Nanobody substitutions against a MerR family regulatory protein

A loop lysine, lying against a pair of binder tyrosines, marks the site on this MerR family regulatory protein from Candidatus Kryptonia. All structures and outcomes here are computed predictions, not measurements, and real binding may differ.

Target sequence, possibly a single domain: MIYYIKDLALRLGVSRVTIINWEKRGFLKKPKRDKNNRRIYTDDDIREILSLVRETDYFKNLKKYRRNKKSNQTG

Starting nanobody (VHH): QVQLQESGGGLVQAGGSLRLSCVASGRTEGLDYTVWFRQAPGKERKFVAAINGGVIMYAESVKGRFTISRDNAKNTVHLQMNSLKPEDTAVYYCHSYDDYRYRSYWGKGTQVTVSS

Numbering is sequential along each chain, not by an antibody scheme. The lysine is target Lys29, in a loop spanning Gly26 to Lys32 that meets the binder's three CDRs. The binder's framework rests on a helical surface that includes target Glu48, Ser51, Leu52 and Glu55.

1. Y33W/Y102W enlarges two binder tyrosines: Tyr33 in CDR1, which lies against target Lys29, and Tyr102 in CDR3, against target Pro31 and Lys32. The mutant is predicted to bind far less tightly than the starting design, which remains the running best. No reliable pose emerges, so contacts cannot explain the loss.

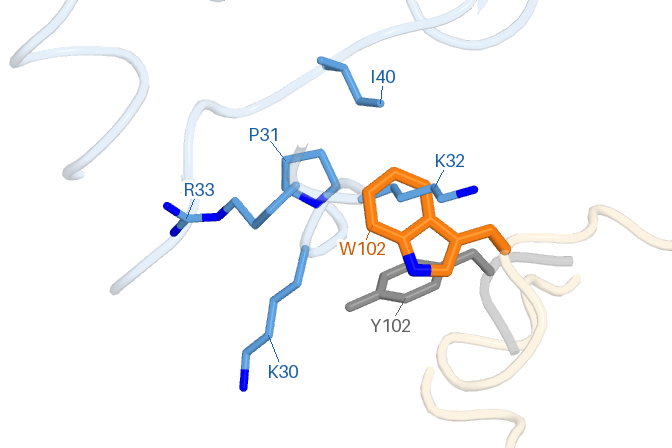
Y102W overlaid on the earlier pose near target Pro31 and Lys32, with the old side chain gray, the new one orange and target residues blue. Throughout, dashed lines are the polar contacts of just the one model drawn; only those that persist from model to model count as bonds in the text.

2. Y33D replaces the ring on target Lys29 with a short acid. The binder is predicted to underperform the running best by a wide margin. Its placement is uncertain. Although aspartate could pair with lysine, the charge apparently cannot replace a ring's packing along the lysine's hydrocarbon stem.

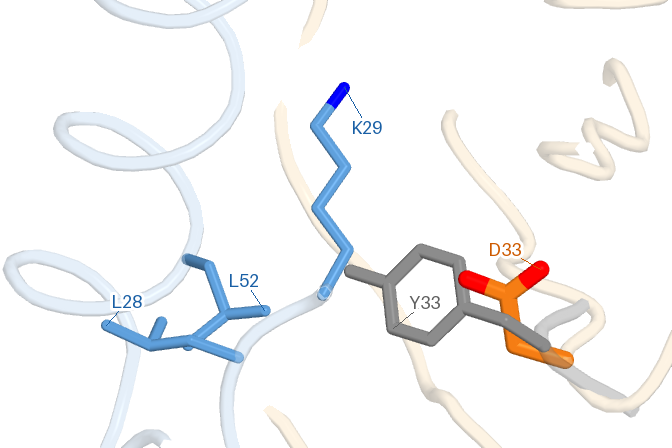
Y33D overlaid on the earlier pose near target Leu28, Lys29 and Leu52.

3. N52H changes a CDR2 asparagine that hydrogen-bonds to the backbone of target Gly26. The substitution is expected to raise affinity and is carried forward. Binder His52 keeps the bond and also packs against Gly26, probably because a flat ring can lie close to a residue with no side chain.

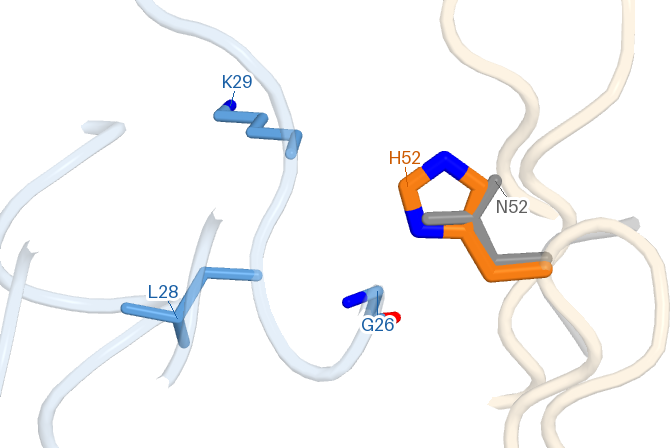
N52H with target Gly26, Leu28 and Lys29.

4. Y33M/V35T/D99G/Y102D replaces binder Tyr33 on target Lys29 and binder Tyr102 on target Pro31 and Lys32. Binder Val35 has no steady contact, while Asp99 now touches target Lys30 and hydrogen-bonds to its backbone. The change sharply decreases predicted affinity. No pose is dependable; losing two rings is a plausible cause, but no substitution is isolated.

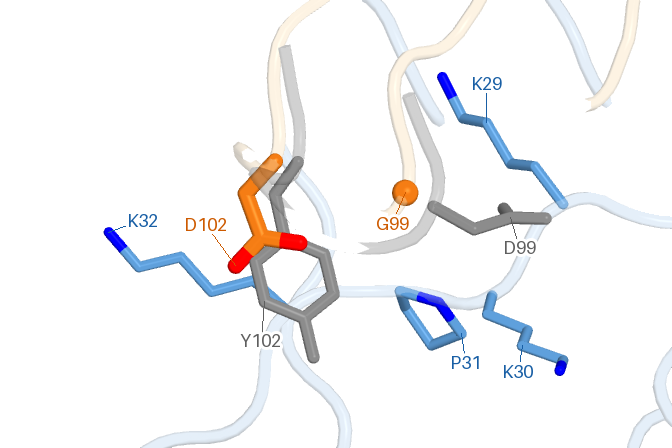
Y102D and D99G overlaid on the earlier pose beside target Lys29 to Lys32.

5. Y58R/Y102W alters binder Tyr58 in CDR2, which grazes target Glu55 and Thr56, and the ring on target Pro31 and Lys32. The mutant is predicted to bind about as tightly as the running best and is not kept. Binder Arg58 stays peripheral, while Trp102 retains the packing and adds a hydrogen bond to the backbone of target Pro31. Either ring seems acceptable there.

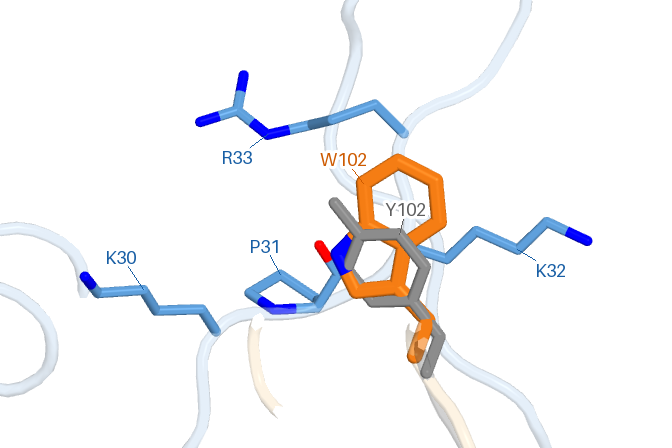
Y102W with target Lys30 to Arg33.

6. Y33W/T34R/V55I/Y102W enlarges the rings on target Lys29, Pro31 and Lys32. It also changes binder Thr34, which has no steady contact, and Val55 in CDR2, which covers target Gly26 and Phe27. The binder is predicted to outperform the running best, and all four substitutions are kept. Binder Trp33 spans target Gly26 to Lys29, Ile55 keeps the valine's partners, and Trp102 bonds to the backbone of target Pro31. Binder Lys46 gains a salt bridge to target Glu55. Broader loop coverage probably helps, but the same tryptophans fare badly in mutant 1, so they seem to need support from binder His52, Arg34 or Ile55.

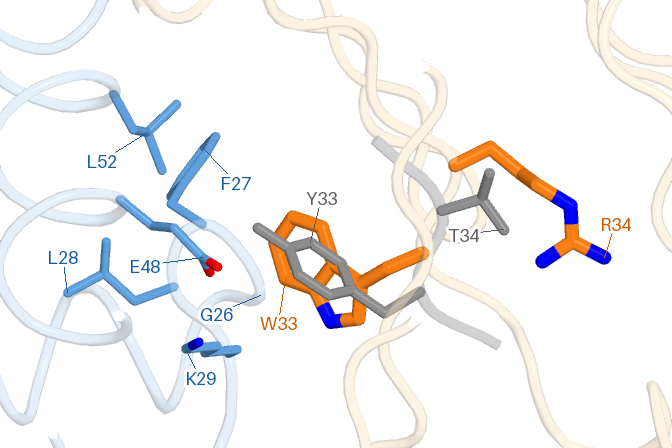
Y33W and T34R with target Gly26 to Lys29, Glu48 and Leu52.

7. W33D/M57F/A59R/D99Y replaces the tryptophan across the target loop and the aspartate on target Lys30. In CDR2, it changes Met57, against target Phe27, Leu52 and Phe59, and binder Ala59, against target Glu55. The set is expected to lower affinity greatly. There is no trustworthy pose. Aspartate at binder position 33 is suspect, given mutant 2, though the bulkier replacements may also crowd the interface.

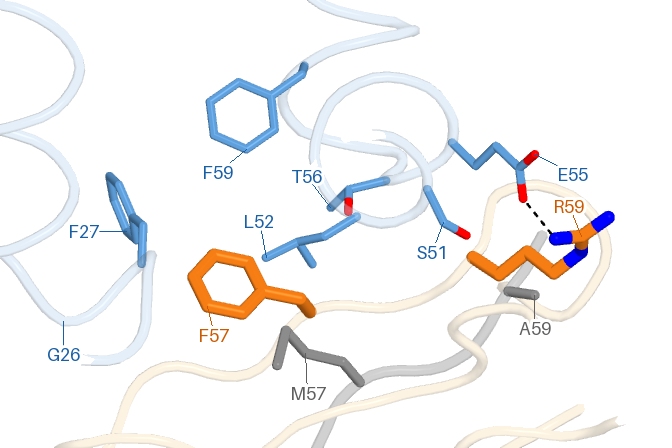
M57F and A59R with target Phe27, Leu52, Glu55 and Phe59.

8. R103E reverses the charge of a CDR3 residue with no lasting target contact. The change leaves predicted affinity about the same and is not kept. Binder Glu103 finds no partner either, which probably explains the tolerance.

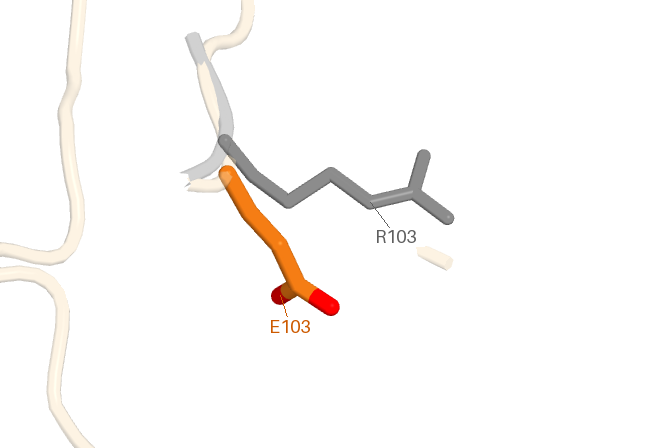
R103E, with no target residue close enough to draw.

9. W33F/Y97S shrinks the ring across target Gly26 to Lys29 and replaces CDR3 Tyr97, which lies on target Lys29 and bonds to the Lys30 backbone. The mutant is predicted to bind far less tightly than the running best. It cannot be placed reliably, perhaps because both rings around that lysine are reduced or removed together.

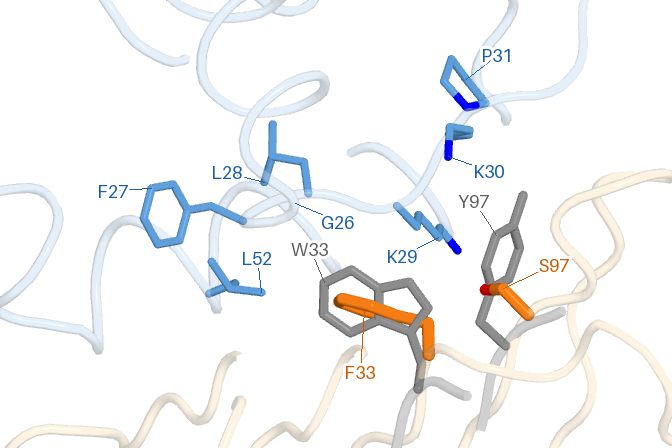
W33F and Y97S with target Gly26 to Pro31.

10. G53R/Y100E puts charges at Gly53 in CDR2 and Tyr100 in CDR3, neither in steady contact with the target. The binder is predicted to outperform the running best, and both substitutions are carried forward. Neither new residue gains a steady contact, and binder Ala59 stops touching target Glu55. The contacts do not explain the gain.

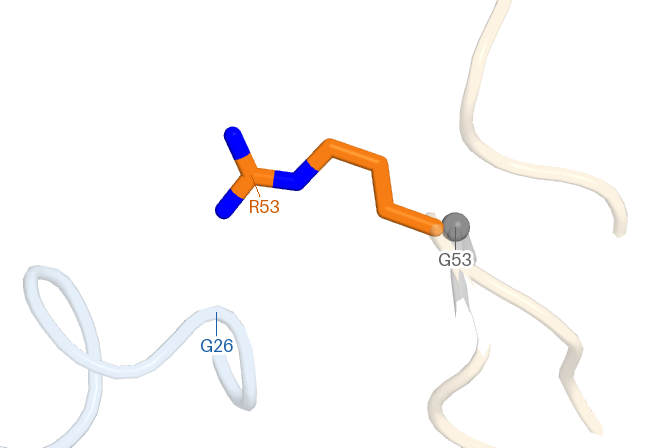
G53R with target Gly26.

11. Y97E puts an acid in place of the tyrosine touching target Lys29 and the Lys30 backbone. It is expected to lower affinity steeply. No convincing pose remains. As in mutant 2, this lysine-rich loop appears to favor aromatic packing over a simple opposite charge.

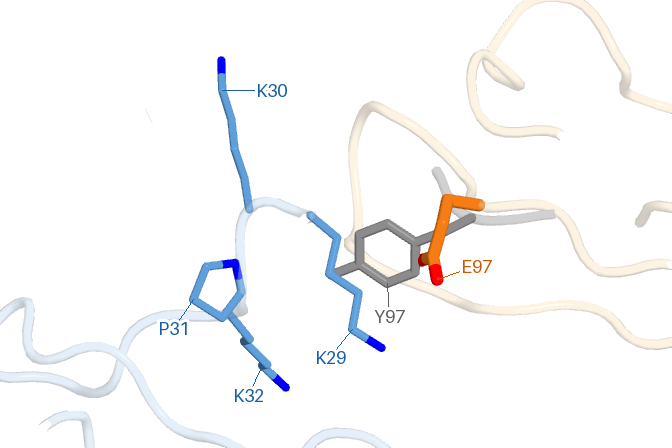
Y97E overlaid on the earlier pose beside target Lys29 to Lys32.

12. H52N/Y58S reverts the histidine on target Gly26 and trims the tyrosine that brushes target Glu55 and Thr56. The change greatly decreases predicted affinity. Binder Asn52 keeps the hydrogen bond but loses the packing, and Ser58 only skims target Thr56. Binder Asp99 loses its bond to target Lys30, although binder Trp33 reaches target Leu52. Mutant 3 suggests the histidine matters, but the serine may contribute.

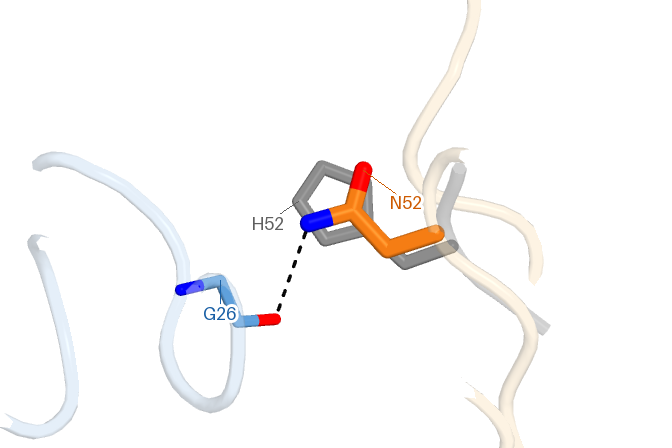
H52N with target Gly26.

13. W33F/I55V/Y97L/D99R changes four binder residues that together cover target Gly26 to Lys30. The mutant is predicted to bind much less tightly than the running best. Its pose is unresolved. Three smaller side chains probably thin the packing, and binder Arg99 may be repelled by the target's lysines.

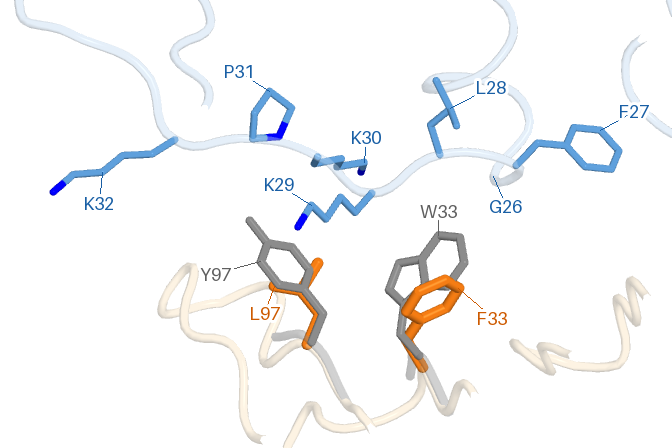
W33F and Y97L overlaid on the earlier pose beside target Gly26 to Lys32.

14. W33N/I55W/M57I/W102Q replaces both tryptophans on the target loop, the isoleucine on target Gly26 and Phe27, and the methionine now touching target Phe27, Leu52, Tyr58 and Phe59. The binder is predicted to underperform the running best severely. No firm pose results. Lost aromatic surface is a likely cause, and a rigid, branched isoleucine may fit worse than flexible methionine.

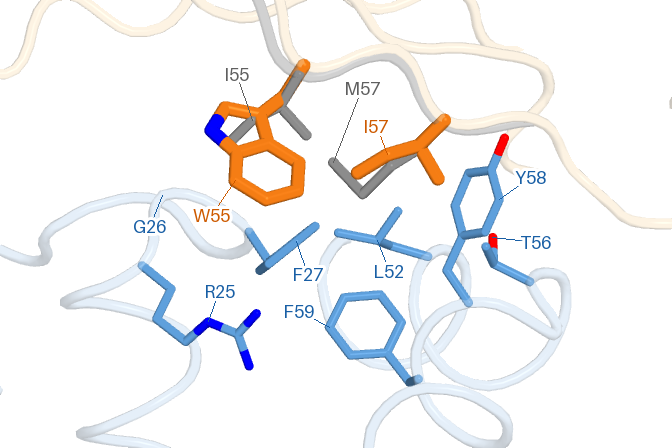
M57I and I55W with target Gly26, Phe27, Leu52, Tyr58 and Phe59.

15. W33Y restores the original tyrosine where tryptophan spans target Gly26 to Lys29. It is expected to lower affinity greatly. Binder Tyr33 reaches only target Lys29, and binder Asp99 loses its bond to target Lys30. Regained contacts from binder Phe47 to target Glu55 and from binder His95 to target Glu48 do not compensate. This isolates the value of Trp33 in this background, probably through its wider reach.

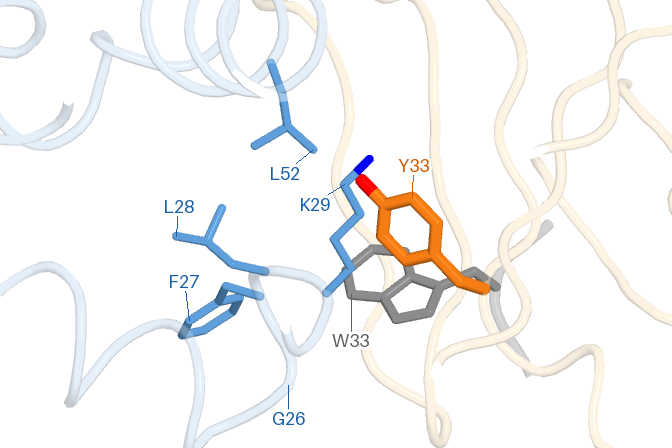
W33Y with target Gly26 to Lys29 and Leu52.

16. D99N/W102G neutralizes the aspartate on target Lys30 and removes the ring on target Pro31 and Lys32. The change sharply decreases predicted affinity. The binder has no reliable placement. Glycine offers little packing and may loosen CDR3, but its effect cannot be separated from the lost charge.

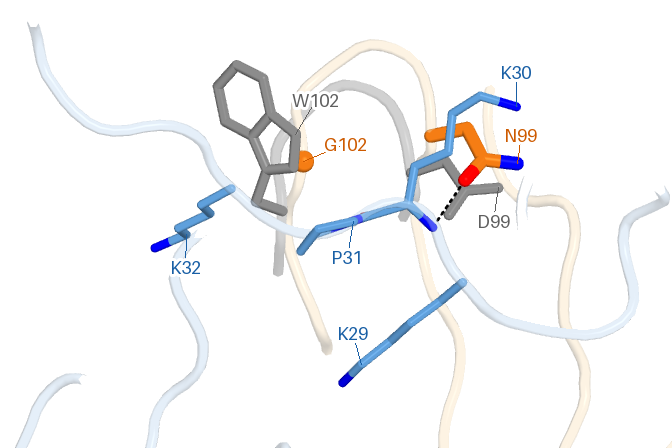
D99N and W102G with target Lys29 to Lys32.

The best design is mutant 10, which carries Y33W/T34R/N52H/G53R/V55I/Y100E/Y102W. It is predicted to bind far better than the start, with a confidently modelled interface.

Final sequence: QVQLQESGGGLVQAGGSLRLSCVASGRTEGLDWRVWFRQAPGKERKFVAAIHRGIIMYAESVKGRFTISRDNAKNTVHLQMNSLKPEDTAVYYCHSYDDERWRSYWGKGTQVTVSS

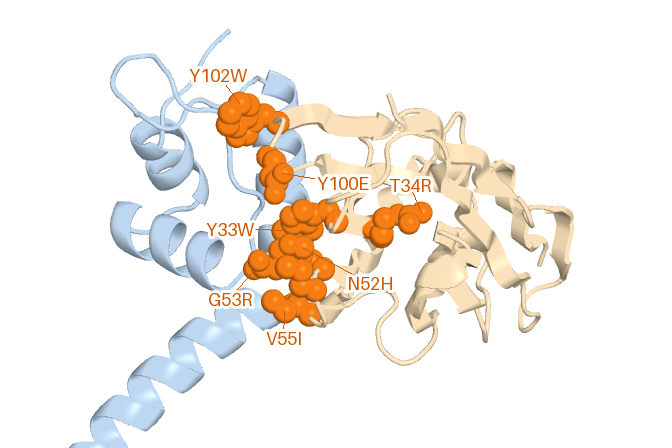
The final complex, with the target pale blue, the binder pale orange and side chains that differ from the start as orange spheres.

The predictions favor a binder that covers the target's Gly26 to Lys32 loop with rings and hydrogen-bonds to its backbone. Single substitutions support binder His52, Tyr97 and Trp33, though the tryptophan's benefit appears to depend on accompanying changes. Binder position 102 accepts tyrosine or tryptophan. Binder Ile55 and Met57 supply hydrophobic packing around target Phe27, and binder Asp99 holds target Lys30, but none is tested alone. The unchanged framework completes the interface: binder Phe37 and Trp106 meet target Glu48, binder Phe47 meets target Ser51 and Leu52, and binder Glu60 pairs backbones with target Glu55.

The predictions disfavor acids or smaller side chains at binder positions 33 and 97, and every combination that removes the ring at 102. New charges are best tolerated where the binder makes little or no contact, at positions 34, 53, 58, 100 and 103.